The surface we are looking at belongs to endoribonuclease YbeY from Rickettsiaceae. It spans the face of a β-sheet, a neighbouring helix and nearby loops, and mixes hydrophobic side chains with charged ones.

Here is the target: MKITVEIAFAEQEWDSYPEINKKQISLVVSDIMQRYKNFAKVQEFELSVLLTNNKQMQDLNKKFRQKDATTNVLSFSDVPIHWEQILEFEPYLDYMYLGDVAFGYETIKAEAAVAGIKFMDHFVHLLIHSILHLIGYDHMDDHSATIMQDLEIEILKRFSIASPY

And here is our starting design, a helical minibinder of 65 residues: DDDDELDARIDMIIIMLEADESAEDVDFLYAVLDIKAQFPDMTPEQKKRMYRRLRRAMRRIRRQQ

Structure prediction before any mutation:
């Protein structure tokens, strides 16, 4: 399984975190995708990551979500499934594009400070959260929220990060 | 023909990006999302072609700045 990650740096403060790179993001994506027998057979996955600021997050949210407000992360999935159907999905074995994810620096930093956790731990959690959204997880009701959160906790343990819940 | 329409849209976006002397890395994401909204049923090969062409265009633009 090859993971191709394209990262766009659109806010200089992200430079303070050299741990955020193609290798780290690829490890997270690979850990998630290898949990599913059907996805583990795919030769290449690709995603794009935008590391930006609150202004650009607000602009994206307004244009593509019709909400004129900033946010911490936006996920734009290219995988047309709901999480309940993941194992029934027949992926293209040569190549799949997962989607696009954008992260807003200032909101993420403020959230980490309020929660009293490391910025990098919060970012890795949001990265996991966003990738699960790309493959069809949601938290629209208590059942789907519990399933998604339990999986996030399990993956975070692989990266030595304590549960945020 | 959906391939012809997709290629024409990619061409137009690349022309617009290259004409904009202030084009930034975020404009790649805007372009991707705009094309995906217009062509929601792209095949994996069409998506790969779109991403490759847009990334190549952004690399050219960065070298010119």
């Amino acid at each position: 399984m090859k993971i191709t990650v394209e990262i766009a740096f659109a806010e200089q403060e992200w430079d303070s975190y050299p741990e955020i790179n193609k290798k780290q993001i690829s490890l997270v994506v690979s850990d998630i995708m290898q949990r599913y027998k059907n996805f583990a057979k795919v030769q290449e996955f690709e995603l794009s990551v935008l590391l930006t600021n609150n202004k650009q997050m607000q602009d994206l949210n307004k244009k593509f979500r019709q909400k004129d407000a900033t946010t911490n992360v936006l996920s734009f999935s290219d995988v047309p499934i709901h999480w309940e159907q993941i194992l029934e999905f027949e992926p293209y074995l040569d190549y799949m594009y997962l989607g696009d994810v954008a992260f807003g620096y200032e909101t993420i930093k403020a959230e980490a400070a309020v929660a009293g956790i490391k910025f990098m731990d919060h970012f890795v959690h949001l990265l996991i959260h966003s990738i699960l959204h790309l493959i069809g997880y949601d938290h629209m009701d208590d059942h789907s929220a519990t399933i998604m959160q339990d999986l996030e906790i399990e993956i975070l343990k692989r990266f030595s990060i304590a549960s945020p819940y | 023909d959906d391939d012809d329409e997709l290629d024409a849209r990619i061409d137009m976006i690349i022309i617009m990006l290259e004409a904009d002397e202030s084009a930034e890395d975020v404009d790649f994401l805007y372009a991707v999302l705009d094309i995906k909204a217009q062509f929601p049923d792209m095949t994996p090969e069409q998506k790969k072609r779109m991403y490759r062409r847009l990334r190549r265009a952004m690399r050219r633009i960065r070298r010119q700045q």

Every structure and outcome here is computed, with no binding measurement behind it. The starting design has no reliable placement on the target, and each trial changes the best binder so far, our working design.

## Trial 1

We begin with p.Leu33Trp, p.Asp34Leu and p.Lys47Arg, none of which has known contacts to disturb. The result is a predicted loss. The binder still finds no dependable position, so contacts cannot tell us why, and we keep the starting design.

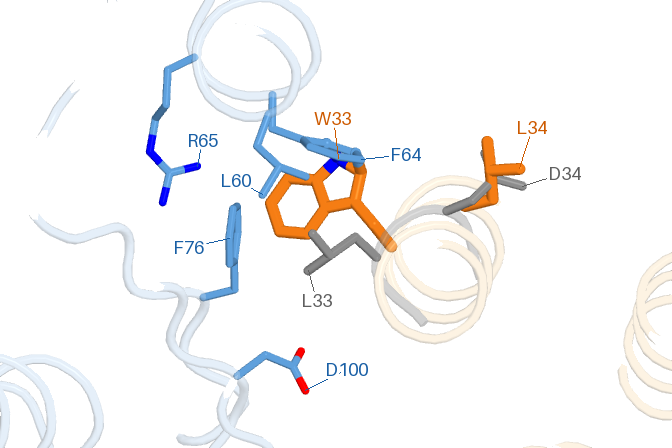
The changes p.Leu33Trp and p.Asp34Leu with target Leu60, Phe64 and Phe76; old side chains are gray, new ones orange and target residues blue. Dashes in these pictures mark polar contacts in a single prediction; the text goes by what most predictions agree on, which may be fewer bonds.

## Trial 2

Next come p.Glu24Arg and p.Asp25Asn, at the entrance to the binder's second helix, and p.Arg55Lys in its third, again without known partners. The prediction is essentially unchanged. Placement remains uncertain, and we retain none of them.

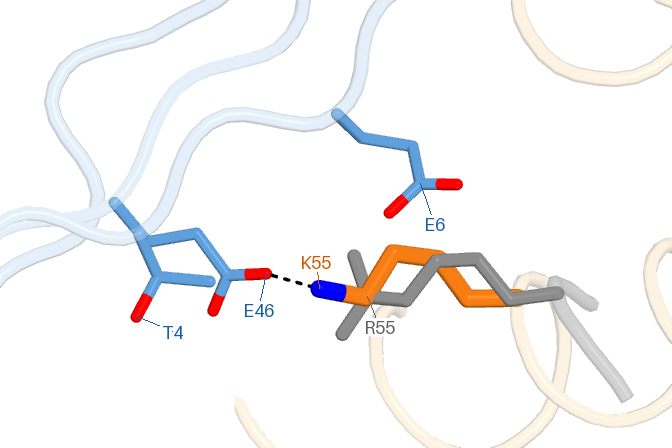
The change p.Arg55Lys with target Thr4, Glu6 and Glu46.

## Trial 3

Still without contacts to consult, we try p.Val26Thr, p.Lys47Leu and p.Arg55Glu. This is a predicted draw. No trustworthy pose emerges, so the starting design stays.

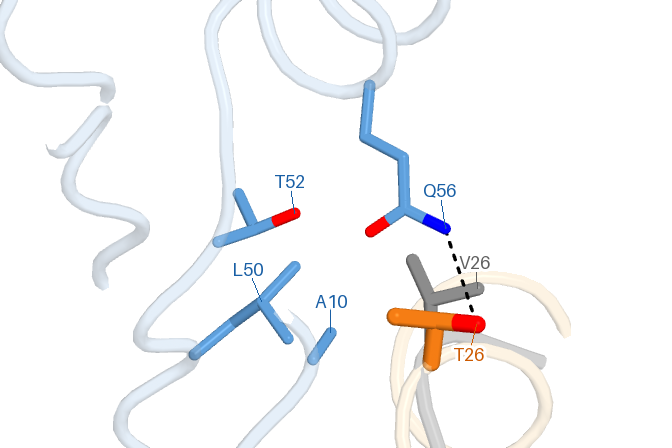
The change p.Val26Thr with target Leu50, Thr52 and Gln56.

## Trial 4

Now we make p.Tyr30Met alone, replacing a second-helix tyrosine with no established partner. We get a predicted gain and a new working design. The binder settles into place, with Met30 against Asp59, Leu60 and Phe64 on the target's helix. A flexible, nonpolar chain probably fits here more easily than a rigid aromatic ring.

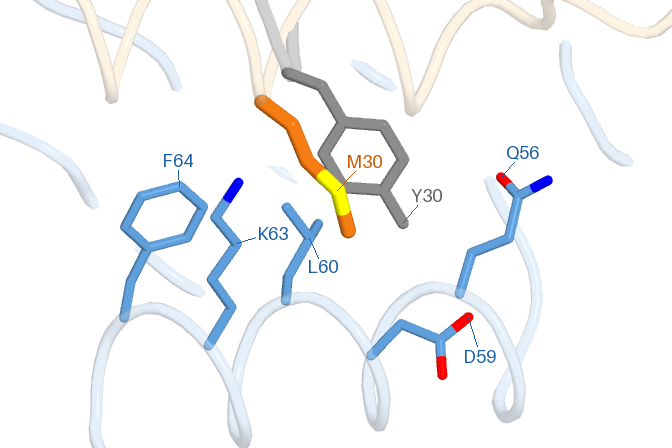
The change p.Tyr30Met with target Asp59, Leu60 and Phe64.

## Trial 5

This trial combines p.Val26Ile, p.Ala37Arg and p.Lys47Arg. Val26 rests on target Leu50, Gln56 and Leu60, Ala37 has no consistent partner, and Lys47 grazes target Asp78.

A predicted gain follows, and we keep the set. Ile26 touches target Gln56 and Leu60, Arg37 reaches target Phe64, and Arg47 packs and forms a salt bridge with target Asp78. The arginines' longer reach may help, though we cannot separate the contributions.

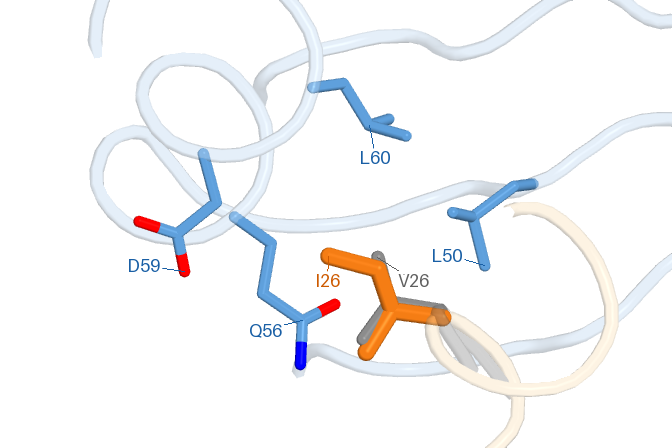
The change p.Val26Ile with target Leu50, Gln56 and Leu60.

## Trial 6

Consider p.Met16Glu, p.Lys48Arg and p.Tyr51Arg. Met16 makes no lasting target contact, and Lys48 lies on target Tyr95. Tyr51 hydrogen-bonds to target Asp78 and Asp100 and packs against Tyr97 and Asp100.

The predicted gain is large, and all three go forward. Glu16 stays off the interface, while Arg48 keeps target Tyr95 and adds a salt bridge to Glu44. Arg51 packs and hydrogen-bonds with target Tyr97 and pairs with Asp100. Nearby, binder Lys36 trades target Asp100 for the Ser77 backbone, Ile26 replaces Leu29 against target Leu50, and Arg55 loses its bond to target Tyr97. Added positive charge plausibly suits this acidic patch, but the credit belongs to the group.

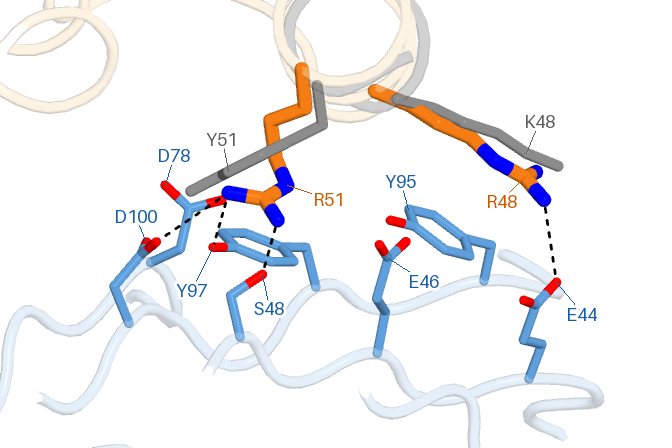
The changes p.Tyr51Arg and p.Lys48Arg with target Glu44, Tyr95, Tyr97 and Asp100.

## Trial 7

Here we make p.Leu29Ile, p.Leu33His and p.Arg51Lys. Leu29 sits against target Leu60 and Asp100, Leu33 against Phe64 and Phe76, and Arg51 against Tyr97 and Asp100.

We see a large predicted loss and discard them. The binder no longer docks convincingly. Isoleucine branches differently, histidine brings polarity to a hydrophobic patch, and lysine offers fewer hydrogen bonds; any of these could be responsible.

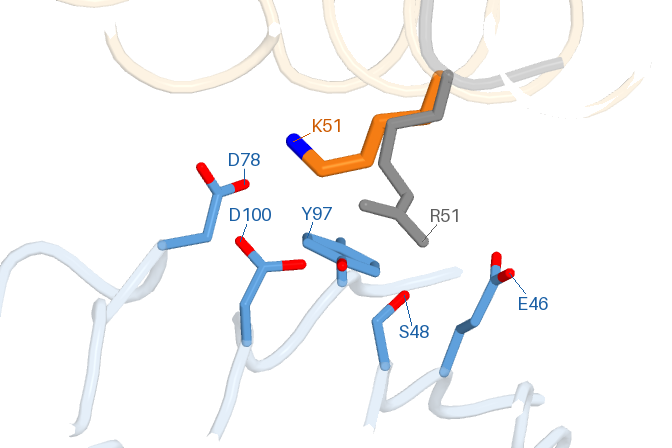
The change p.Arg51Lys with target Asp78, Tyr97 and Asp100.

## Trial 8

We turn to p.Glu24Gln, p.Asp25Met and p.Lys36Arg. Glu24 hydrogen-bonds to target Gln56, and Asp25 touches target Ala8. Lys36 bonds to the target's Ser77 backbone and pairs with Asp78.

This comes out as a predicted loss, so the working design stands. All those interactions survive, and Arg36 even adds packing against target Asp78. The contacts leave the result unexplained.

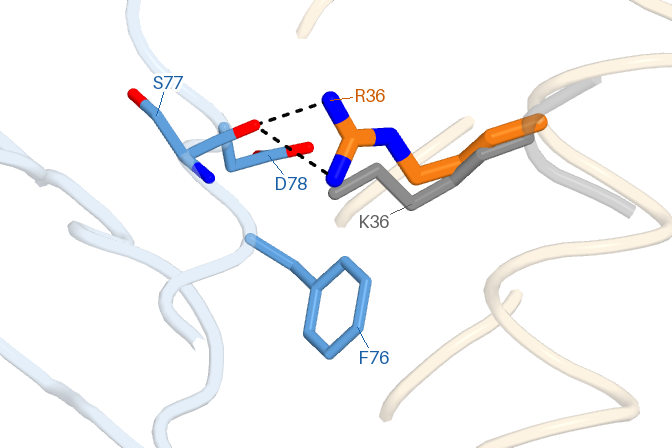
The change p.Lys36Arg with target Phe76, Ser77 and Asp78.

## Trial 9

Now p.Lys36Arg joins p.Arg37Lys and p.Arg55Gln. Lys36 holds target Ser77 and Asp78, and Arg37 leans on Phe64. Arg55 packs against target Glu6, pairs with Glu46 and hydrogen-bonds to Ser48.

The set gives a predicted loss and is dropped. Positions 36 and 37 keep their partners, but Gln55 only brushes target Glu6 and Glu46, and Ile26 leaves target Leu50. Removing a positive charge beside those glutamates is a likely contributor.

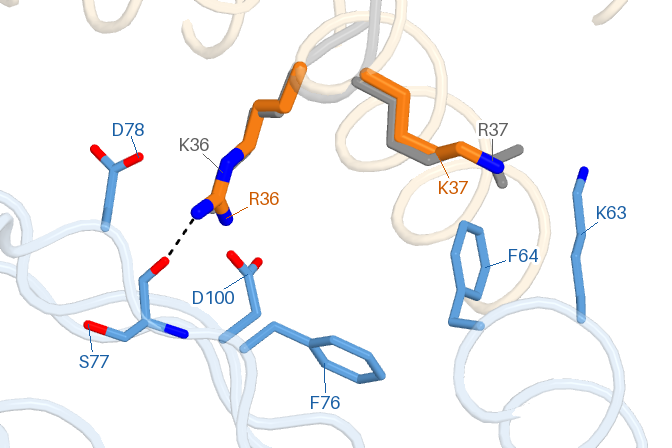
The changes p.Lys36Arg and p.Arg37Lys with target Phe64, Ser77 and Asp78.

## Trial 10

Take p.Ile26Ser, p.Leu29Ser and p.Arg55Asn. Ile26 covers target Leu50, Gln56 and Leu60, Leu29 meets Leu60 and Asp100, and Arg55 engages Glu6, Glu46 and Ser48.

A large predicted loss rules the combination out. The pose becomes unreliable, perhaps because small polar serines cannot cover the target's leucines and asparagine cannot replace the salt bridge.

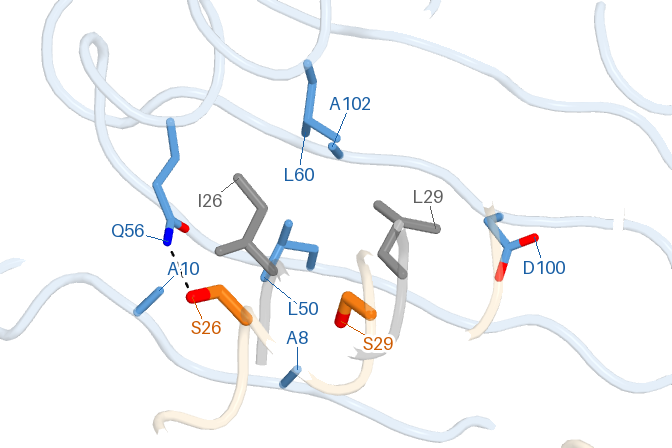
The changes p.Ile26Ser and p.Leu29Ser with target Leu50, Leu60 and Asp100.

## Trial 11

The changes are p.Glu24Tyr, p.Asp34Gly and p.Arg47Phe. Glu24 bonds to target Gln56, while Asp34 and Arg47 form salt bridges with target Lys63 and Asp78, respectively.

The predicted loss is large, and we keep none. No dependable pose remains. Neither replacement at 34 or 47 carries a charge, and glycine may also loosen the second helix.

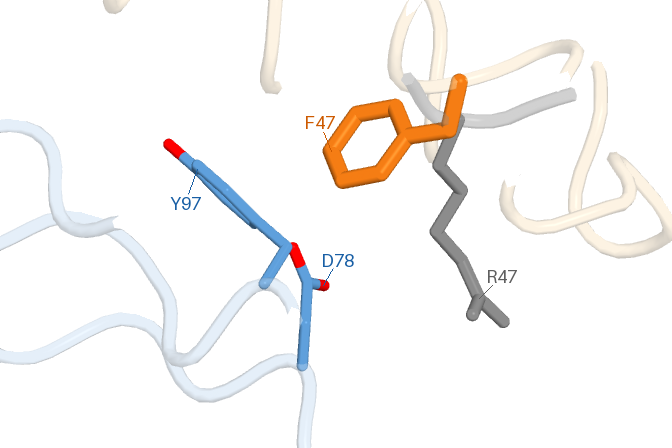
The change p.Arg47Phe with target Asp78 and Tyr97.

## Trial 12

Next are p.Asp25Asn, p.Lys36His and p.Arg48Leu. The original residues contact target Ala8, Ser77 with Asp78, and Glu44 with Tyr95, respectively.

We decline these after a predicted loss. Asn25 adds a hydrogen bond to the target's Phe9 backbone, and binder Arg59 pairs with target Glu6. However, His36 scarcely reaches target Asp78, and Leu48 keeps only Tyr95. The forfeited salt bridges probably outweigh the additions.

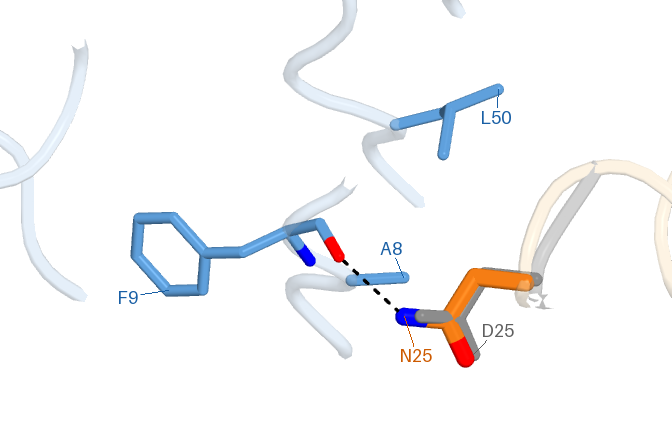
The change p.Asp25Asn with target Ala8, Phe9 and Leu50.

## Trial 13

On its own, p.Arg48Trp replaces the arginine that pairs with target Glu44 and lies on Tyr95. It brings a predicted loss, so arginine stays. Trp48 still touches Tyr95, but the salt bridge goes. Binder Arg55 also loses target Ser48, while Asp34 picks up target Phe64. As with leucine, hydrophobic packing seems a poor substitute for charge here.

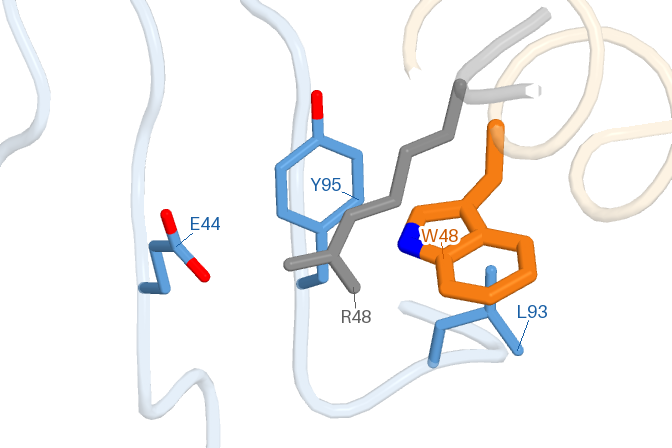
The change p.Arg48Trp with target Glu44, Leu93 and Tyr95.

## Trial 14

With p.Leu29Ala, we trim the side chain lying against target Leu60 and Asp100. This alone causes a large predicted loss, and we keep leucine. Ala29 just skims target Leu50, and binder Lys36 shifts from the target's Ser77 backbone toward Phe76, Asp78 and Asp100. Alanine probably leaves a gap. Since the isoleucine and serine variants also fared badly, albeit in combination, shape may matter alongside size.

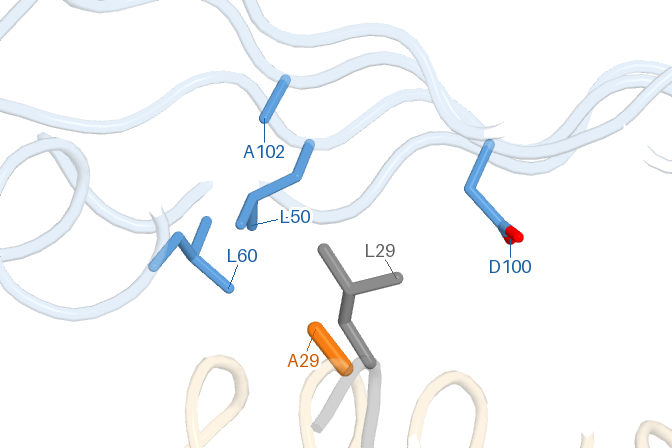
The change p.Leu29Ala with target Leu50, Leu60 and Asp100.

## Trial 15

We now try p.Asp1Val, p.Ile15Ala and p.Gln38Glu, at positions with no persistent target contact. They yield a predicted gain and enter the working design. The new residues also stay clear of the target, so contacts offer no explanation; an effect on the binder's own fold is possible.

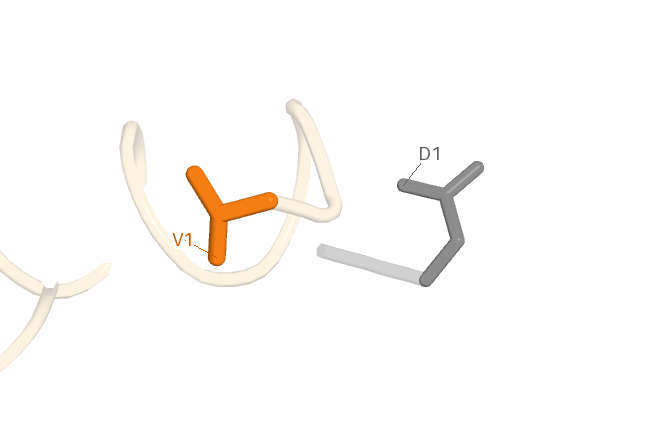
The change p.Asp1Val, with the old binder overlaid on the new pose and no target residue close enough to draw.

## Trial 16

Here we combine p.Met12Ala, p.Phe28Tyr and p.Asp34Glu. Met12 and Phe28 lack regular target partners, while Asp34 pairs with target Lys63.

The outcome is a predicted gain, and we adopt all three. Ala12 remains off the interface, Tyr28 lightly touches target Asp100, and Glu34 only grazes target Lys63 and Phe64. With that salt bridge gone, the contacts do not account for the improvement.

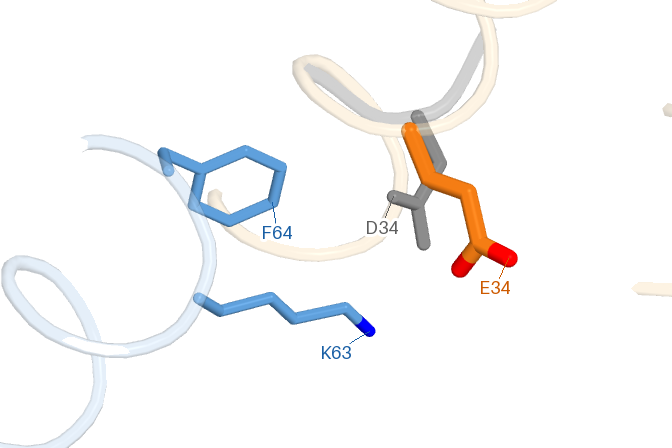
The change p.Asp34Glu with target Lys63 and Phe64.

## What this target wants

Our best design carries the changes from trials 4, 5, 6, 15 and 16, with a confidently modelled interface and a large predicted gain over the start.

Its sequence is: VDDDELDARIDAIIAELEADESAEDIDYLMAVLEIKREFPDMTPEQRRRMRRRLRRAMRRIRRQQ

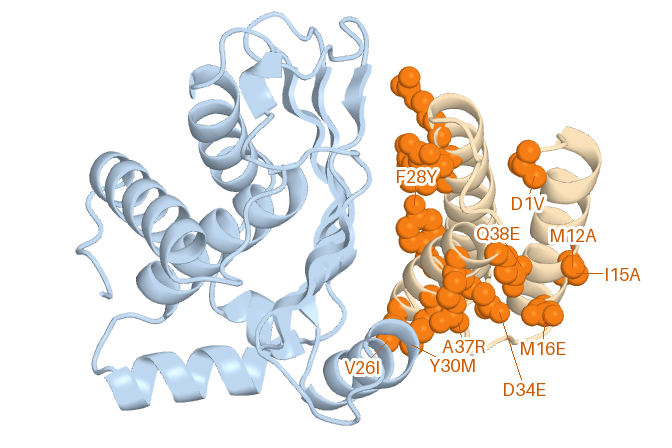
The final complex, with the target pale blue, the binder pale orange and side chains that differ from the start as orange spheres.

The predictions favor a hydrophobic strip on the binder's second helix: Ile26, Leu29, Met30 and Leu33, covering target Leu50, Leu60, Phe64 and Phe76. Single changes support methionine over tyrosine at 30 and leucine over alanine at 29.

Beside that strip, they favor long, positive side chains. Binder Lys36, Arg47 and Arg51 all pair with target Asp78 in the final model, Arg55 pairs with target Glu46, and Arg37 lies on target Phe64. Binder Arg48 rests on target Tyr95 and is preferred to tryptophan, although its bridge to Glu44 is absent from the final model.

The predictions argue against small or polar residues in the strip, and against removing positive charge opposite the target's acidic residues. Even conservative swaps deserve caution, and because most changes came in groups, their individual effects remain uncertain.